The target is the Fe-S metabolism associated protein SufE from Cytophagales.

Target sequence: MTINETQDEIIEEFDLFDDQLDKTQYIIDLGKKLPPRPESFHTDDKLIQGCQSKVWLDSELQGDTVHFEADAEPTAQISRGLVSLLIRVLSDQKADAVANADLYFIDRIGLSNLVTSRRAGGMASMIQRMKTFAKNSLLSDA

Starting nanobody, numbered sequentially along the chain: QVQLQESGGGLVQAGGSLRLSCAASGSSDGVLRAGWYRQAPGKQREFVAISVGSKTKYAGSVKGRFTISRDNAKNTVYLQMNSLEPEDTAVYYCNVRFVNGRYWGQGTQVTVSA

Predicted complex (target, then binder):
């Protein structure tokens, strides 16, 4: 599935929920399904700066596609859901598609009304890190 | 590798019932989204039903007659089809979203005779 097809799927899912509380609970439920990682995953180089809670992101180039994995501390229910959505959209996609992605699902599901300004900043940091990895993967060091 | 196996299709007379099953194998991840779609000969594939968390949605033509449900412990999705009409004749496909991807079954034939 393409990035846009996945975003449209997410928009359709969030449209099933009538209010902000139900949508927030759905984000938490999605985070519960993110596979937990062993303690060896929780290194400082994977830790995302600017997140309210601890979130670790690992990025790997596999041919011309990027693969993302993440974990979050146990109390970070909403942040775990947010990174889960970003991985669903961006993981296992071509690096140029990730680098140039327009993540319109964020506005369409009304995420600015669902999370605090600090958590919105954390999500922006997650996105920037994923896109920066993809951009660097396209550029040679030469 | 995740695989989906549909079952429960067949030939039934109008007014009858069938229960379709879609069993997933190859993943321990939970089902995020489950759906049923159908395609009649010479037509485009069309939406029938979806289940997301505690929410369901149905195509207008099947609302009140069909019920989607899930057994998350068995990673199995069901479609109970009641009051079947000849217009329900189609190949029925399940579609399931896991954390690791979205998958289609190969389809099961439902034929409703007058």
């Amino acid at each position: 599935m393409t990035i846009n097809e996945t975003q449209d799927e997410i928009i359709e899912e969030f449209d099933l929920f009538d209010d902000q509380l139900d949508k927030t609970q759905y984000i938490i439920d999605l985070g519960k399904k993110l596979p937990p990682r062993p303690e060896s995953f929780h290194t400082d180089d994977k830790l995302i700066q600017g997140c309210q809670s601890k979130v670790w992101l690992d990025s790997e180039l596999q041919g011309d596609t990027v693969h993302f994995e993440a974990d979050a501390e146990p109390t970070a229910q909403i942040s775990r859901g947010l990174v889960s959505l970003l991985i669903r959209v961006l993981s296992d996609q071509k690096a140029d598609a990730v680098a140039n992605a327009d993540l319109y699902f964020i506005d369409r599901i009304g995420l600015s009304n669902l999370v605090t300004s600090r958590r919105a900043g954390g999500m922006a940091s997650m996105i920037q890190r994923m896109k920066t990895f993809a951009k660097n993967s396209l550029l040679s060091d030469a | 590798q995740v695989q989906l196996q549909e079952s429960g299709g067949g030939l039934v007379q109008a007014g009858g019932s069938l229960r379709l099953s879609c069993a997933a194998s190859g993943s321990s991840d939970g089902v995020l989204r489950a759906g049923w779609y159908r395609q009649a000969p010479g037509k485009q594939r069309e939406f029938v039903a979806i289940s997301v968390g505690s929410k369901t949605k149905y195509a207008g033509s099947v609302k009140g007659r069909f019920t989607i449900s899930r057994d998350n412990a068995k990673n199995t999705v069901y479609l109970q089809m009641n009051s079947l009409e000849p217009e329900d004749t189609a190949v029925y496909y399940c579609n399931v979203r896991f954390v690791n991807g979205r998958y289609w079954g190969q389809g099961t034939q439902v034929t409703v005779s007058a």

All structures and binding outcomes here are computed predictions, not measurements.

## Mutant 1: K55P/R102K

Problem: Binder K55 in CDR2 rests on target L16 and F17. In CDR3, R102 touches target M1 and forms a salt bridge with E9. What does K55P/R102K do?

Solution: It is expected to hurt, so the starting design remains the template, the best design so far. The mutant cannot be placed reliably. Proline may distort CDR2, though either edit could be responsible.

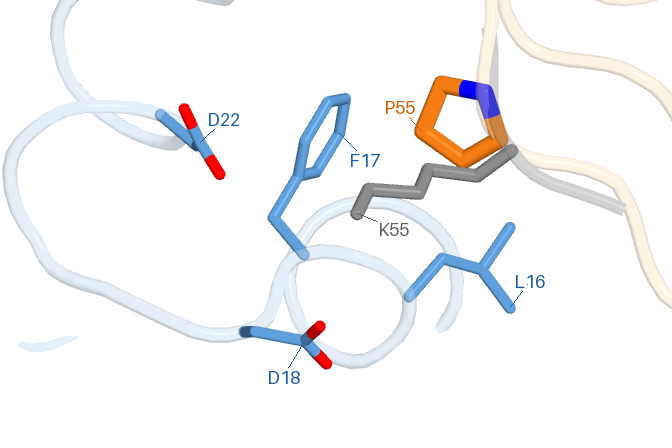
K55P near target L16 and F17, with the old side chain gray, the new one orange and target residues blue. Here and below, any dashes link polar atoms that lie close in one sampled model; the text counts only contacts that most of the models share.

## Mutant 2: V52P/R97N

Problem: Binder V52 nestles among target E13, L16, F17 and Y26, while R97 pairs with target E9 beside the like-charged R88. How does V52P/R97N fare?

Solution: The pair is expected to hurt badly. No dependable pose emerges, perhaps because a hydrophobic contact and a salt bridge are disturbed together.

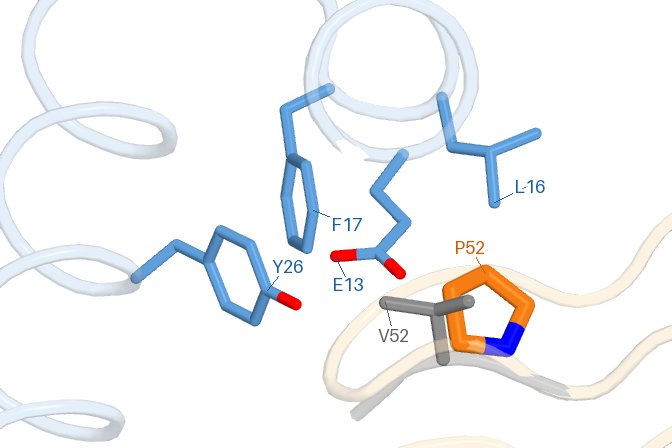
V52P laid onto the template's pose, among target E13, L16, F17 and Y26.

## Mutant 3: L32W/K57W

Problem: Binder L32 in CDR1 lies against target L30 and K33, and binder K57 against target L16. What happens with L32W/K57W?

Solution: The tryptophans are expected to hurt. The binder's placement becomes uncertain; at least one ring may be too bulky for its site.

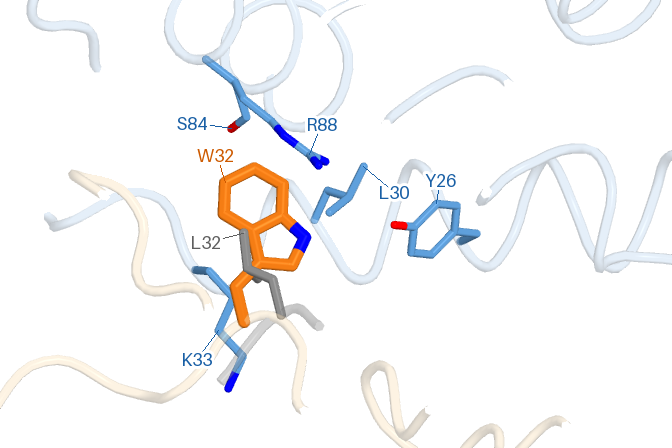
L32W near target Y26, L30 and K33.

## Mutant 4: R33Y/R97L

Problem: Binder R33 touches target E9 and forms salt bridges with E12 and E13, while binder R97 pairs with E9. What comes of R33Y/R97L?

Solution: Replacing both arginines is expected to hurt. The model settles on no clear arrangement, plausibly because neutral side chains cannot balance this acidic helix.

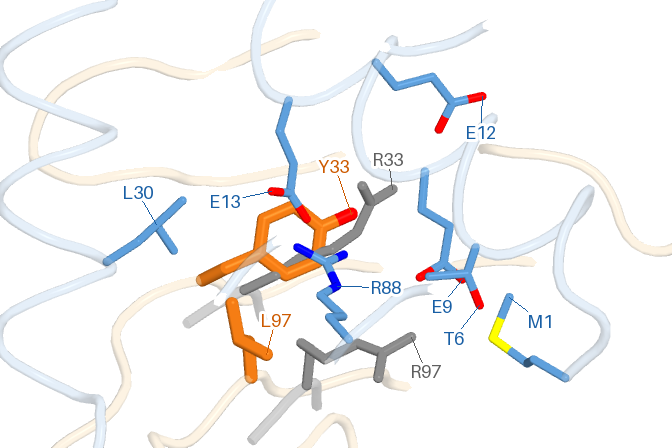
R33Y/R97L with target E9, E12, E13 and R88.

## Mutant 5: L32I/V99I

Problem: Binder L32 touches target L30 and K33, and V99 in CDR3 touches only K33. What does L32I/V99I do?

Solution: It is expected to help greatly and becomes the template. I32 keeps the same partners, while I99 shifts onto target L34, S84 and I87. Its extra carbon probably buries more hydrophobic surface, though neither edit is tested alone.

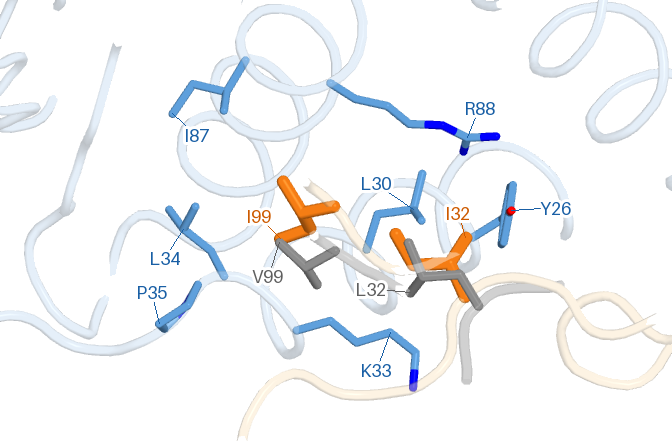
L32I/V99I with target L30, K33, L34 and I87.

## Mutant 6: V31I/G53V

Problem: Binder V31 makes a backbone hydrogen bond to target K33, and binder G53 has no steady partner. How does V31I/G53V compare?

Solution: These edits are expected to hurt. V53 reaches target Y26, but I31 only grazes K33, and the lost hydrogen bond may outweigh the new packing.

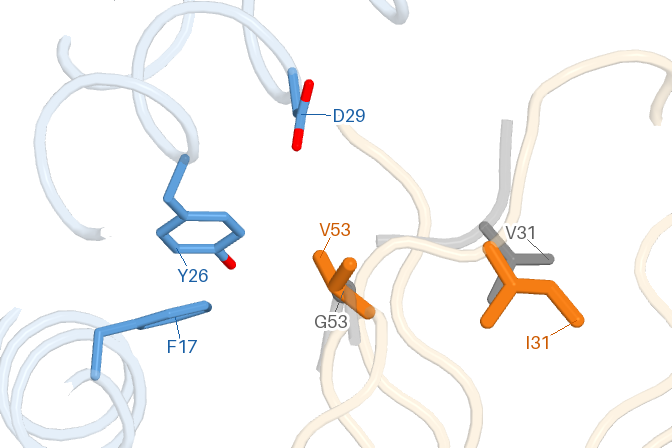
V31I/G53V with target F17, Y26 and D29.

## Mutant 7: G30L/V31I/G53T

Problem: Binder G30 brushes target K33, binder V31 hydrogen-bonds to it, and G53 lacks a lasting contact. What about G30L/V31I/G53T?

Solution: Little change is expected, and the template stays. Binder L30 leans on K33, I31 keeps the hydrogen bond, and T53 meets target Y26 and D29. Losses may cancel these gains: binder I32 leaves target L30, and V52 leaves target L16.

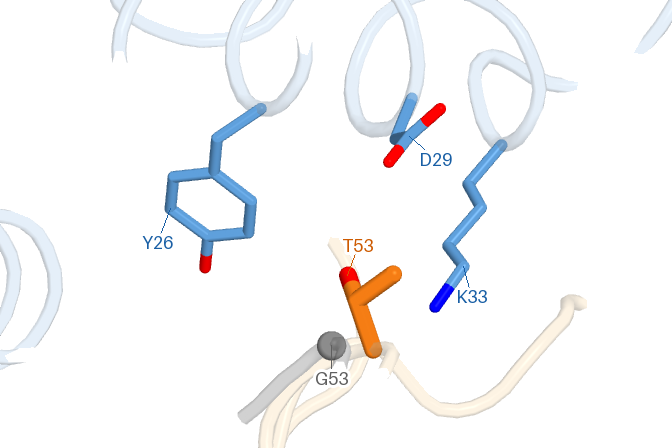
G53T with target Y26, D29 and K33.

## Mutant 8: I99V/R102P

Problem: Binder I99 covers target L34, S84 and I87, while R102 touches target M1 and pairs with E9. What follows from I99V/R102P?

Solution: The expected effect is neutral, so neither edit is kept. V99 moves to target K33 and P35, and P102 retains only M1. A new contact between binder I50 and target E12 may compensate, but the result cautions against crediting I99 alone for mutant 5.

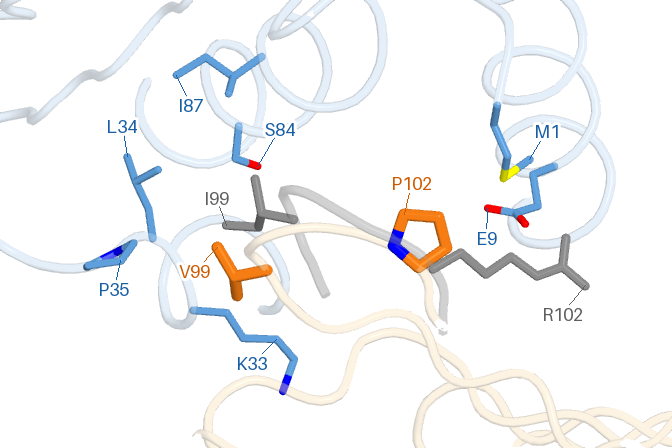
I99V/R102P with target M1, E9, K33 and P35.

## Mutant 9: D29A/I50F/R102Y

Problem: Binder D29 skims target P35, I50 skims target L16, and R102 engages target M1 and E9. How does D29A/I50F/R102Y fare?

Solution: Predicted binding hardly moves, and the template stands. A29 settles on P35, and F50 on target E12 and L16. Possibly offsetting this, Y102 keeps M1 without the E9 salt bridge, and binder R33 and V52 lose some packing.

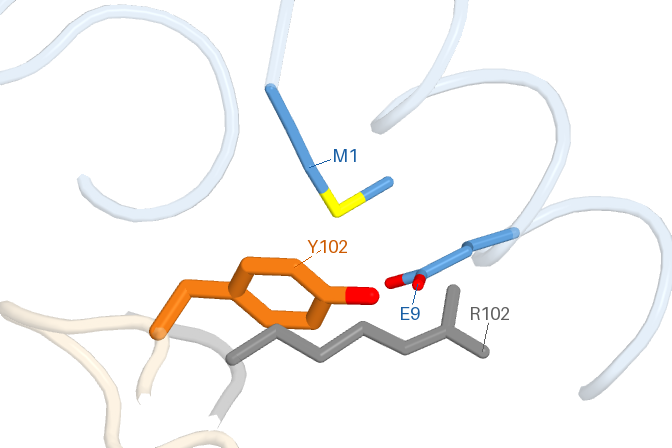
R102Y beside target M1 and E9.

## Mutant 10: V31I/R97K

Problem: Binder V31 hydrogen-bonds to target K33, and R97 pairs with target E9 next to R88. What does V31I/R97K do?

Solution: Although conservative, it is expected to hurt. I31 loses the hydrogen bond, and K97 loses the salt bridge while staying near the positive R88. Lysine may lack the reach that arginine offers here.

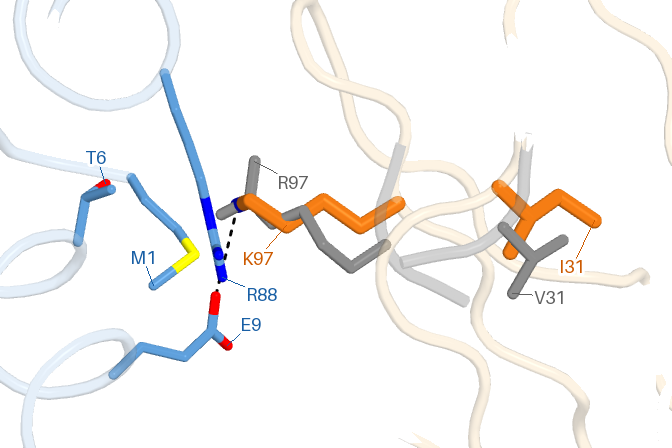
V31I/R97K with target E9 and R88.

## Mutant 11: I32R/R33D

Problem: Binder I32 sits on target L30 and K33. Binder R33 pairs with target E12 and E13 and hydrogen-bonds to the E9 backbone. What happens with I32R/R33D?

Solution: This is expected to hurt severely, leaving no trustworthy pose. Aspartate would likely repel the glutamates, while arginine brings charge to a hydrophobic contact.

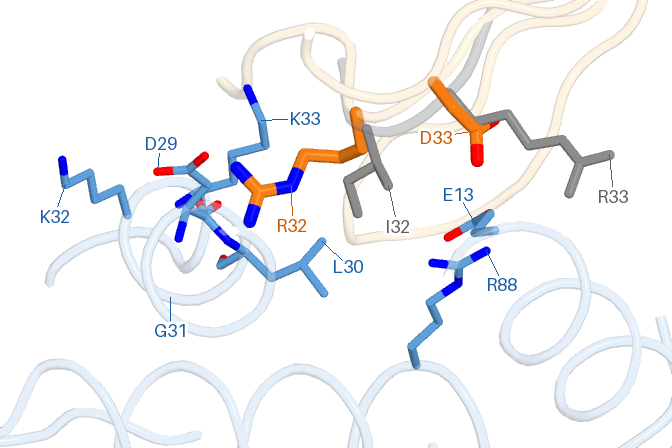
I32R/R33D laid onto the template's pose, near target E13, L30 and K33.

## Mutant 12: V52H/R102L

Problem: Binder V52 contacts target E13, L16, F17 and Y26, and R102 contacts target M1 and E9. What about V52H/R102L?

Solution: The edits are expected to hurt a great deal, and the pose is unresolved. Mutants 8 and 9 tolerate losing R102, so suspicion falls on the larger, more polar histidine.

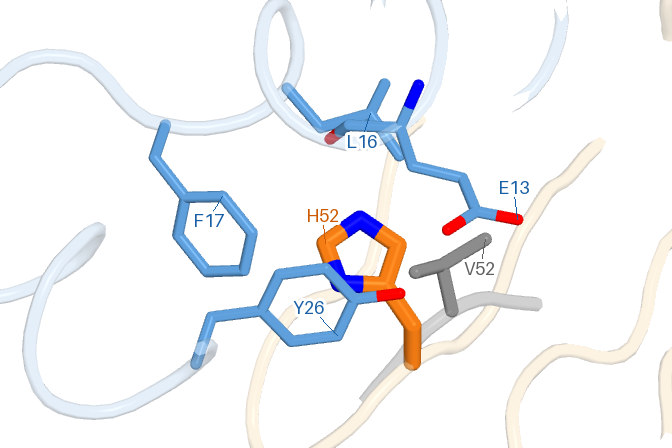
V52H among target E13, L16, F17 and Y26.

## Mutant 13: G30D/I32T

Problem: Binder G30 just reaches target K33, while I32 rests on target L30 and K33. How does G30D/I32T compare?

Solution: It is expected to hurt sharply. D30 meets K33 and T32 keeps both partners, though binder R33 loses packing against target E13. These contacts hardly explain so large a drop; threonine may be too polar beside target L30.

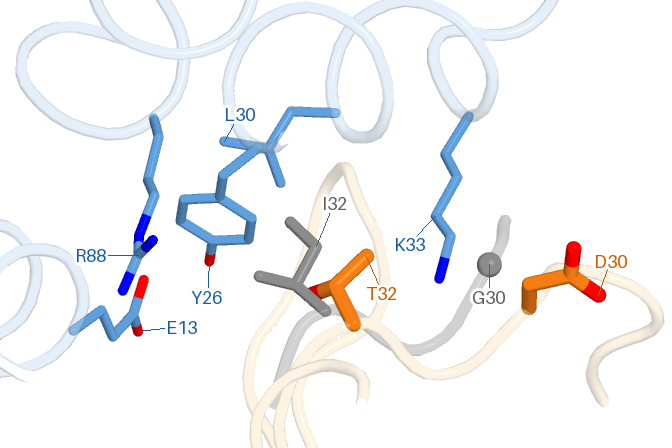
G30D/I32T with target E13, L30 and K33.

## Mutant 14: S54D/N100Y

Problem: Binder S54 grazes target F17, and N100 lies at the fringe of target I87, S91 and D92. What does S54D/N100Y do?

Solution: The pair is expected to help and joins the template. D54 remains peripheral, whereas Y100 lies against target H67, I87 and S91 and hydrogen-bonds to the F68 backbone. Tyrosine's ring and hydroxyl plausibly suit this partly polar patch, though D54 may also contribute.

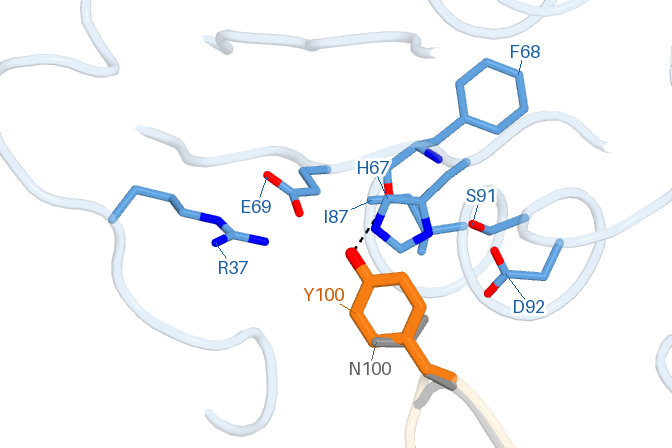
N100Y with target H67, F68, I87 and S91.

## Mutant 15: A34T/G53V

Problem: Neither A34 nor G53 of the binder touches the target consistently. What comes of A34T/G53V?

Solution: No real difference is expected, and the template is unchanged. T34 stays out of contact, while V53 meets target F17 and Y26. The added contacts bring no evident benefit, perhaps because glycine suits the loop's shape.

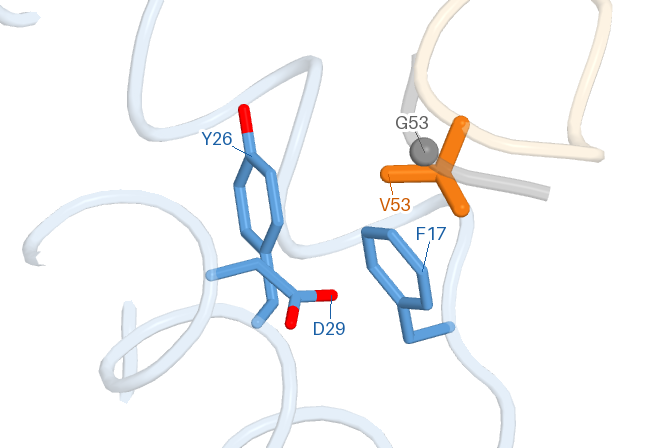
G53V near target F17, Y26 and D29.

## Mutant 16: G30L/V31I/I50Y

Problem: In this template, binder G30 and V31 only brush target K33, and I50 skims target L16. How does G30L/V31I/I50Y fare?

Solution: Together they are expected to help, and all three are carried forward. Binder L30 rests on K33, I31 makes the backbone hydrogen bond, and Y50 covers target E12 and L16. Binder K57 also gains a salt bridge to E12. These gains seem to outweigh some packing lost by binder I32, R33 and V52.

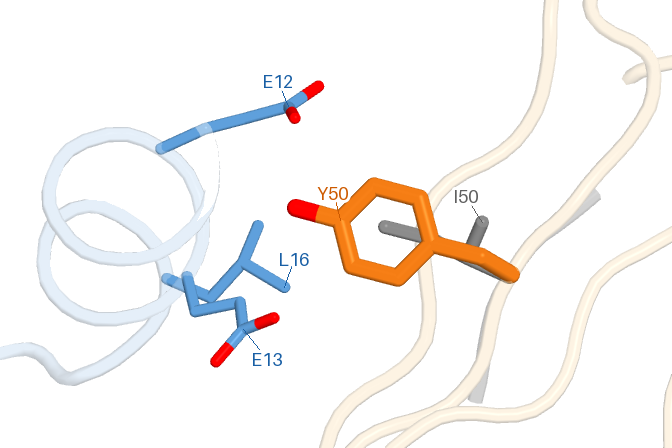
I50Y beside target E12, E13 and L16.

## Mutant 17: L30R/I99T

Problem: Binder L30 leans on target K33, and I99 on target L34, P35, S84 and I87. What happens with L30R/I99T?

Solution: Binding is expected to stay level, so the template holds. R30 still touches K33, while T99 keeps P35 and hydrogen-bonds to the K33 backbone. That bond and a new salt bridge from binder R33 to target E9 may repay the lost packing.

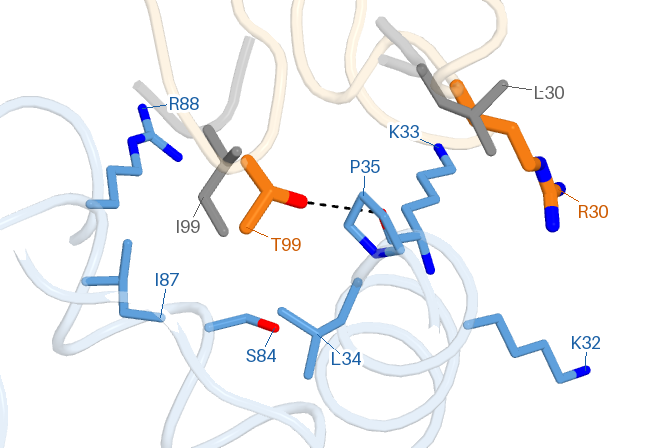
L30R/I99T with target K33, L34, P35 and I87.

## Mutant 18: V52Y/K57R

Problem: Binder V52 fits against target E13, F17 and Y26, while K57 pairs with target E12 and touches L16. What does V52Y/K57R do?

Solution: It is expected to hurt heavily. No convincing complex forms in the model, probably because tyrosine overfills the valine's site, although K57R may share the blame.

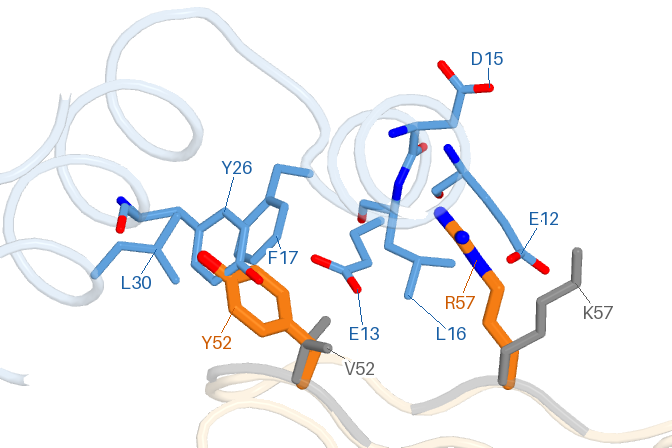
V52Y/K57R laid onto the template's pose, near target E12, L16, F17 and Y26.

## What this target wants

The best design overall is mutant 16, which carries G30L/V31I/L32I/I50Y/S54D/V99I/N100Y and is predicted to bind far better than the start.

Final sequence: QVQLQESGGGLVQAGGSLRLSCAASGSSDLIIRAGWYRQAPGKQREFVAYSVGDKTKYAGSVKGRFTISRDNAKNTVYLQMNSLEPEDTAVYYCNVRFIYGRYWGQGTQVTVSA

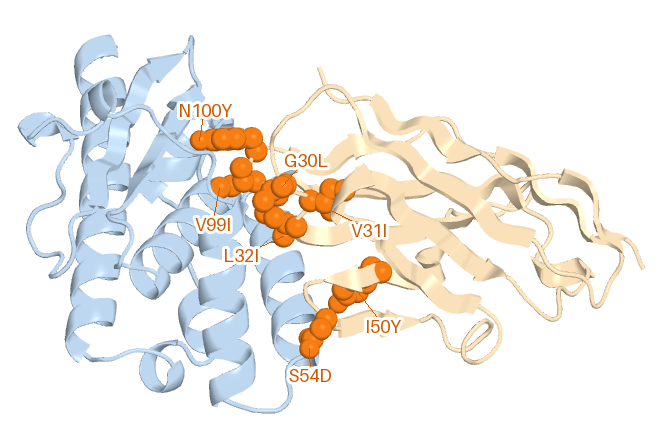
The final complex, with the target pale blue, the binder pale orange and side chains that differ from the start as orange spheres.

The predictions favor positive charge facing the target's acidic E9, E12 and E13, especially arginines at binder positions 33 and 97. Binder K57 and R102 add salt bridges, though R102 appears replaceable.

They also favor closely fitted aliphatic side chains: binder V52 against target F17 and Y26, I32 against target L30, and I99 near target L34 and I87, with position 99 the most forgiving. Tyrosines suit binder position 50, over target E12 and L16, and position 100, where the final design adds a hydrogen bond to target R37. Binder L30 and I31 hold target K33 through packing and a backbone hydrogen bond.

The predictions disfavor mutants with proline or aromatic rings at binder position 52, very bulky or polar residues at 32, or replacements for R33 and R97. Because every mutant combines edits, these preferences for single positions remain inferences.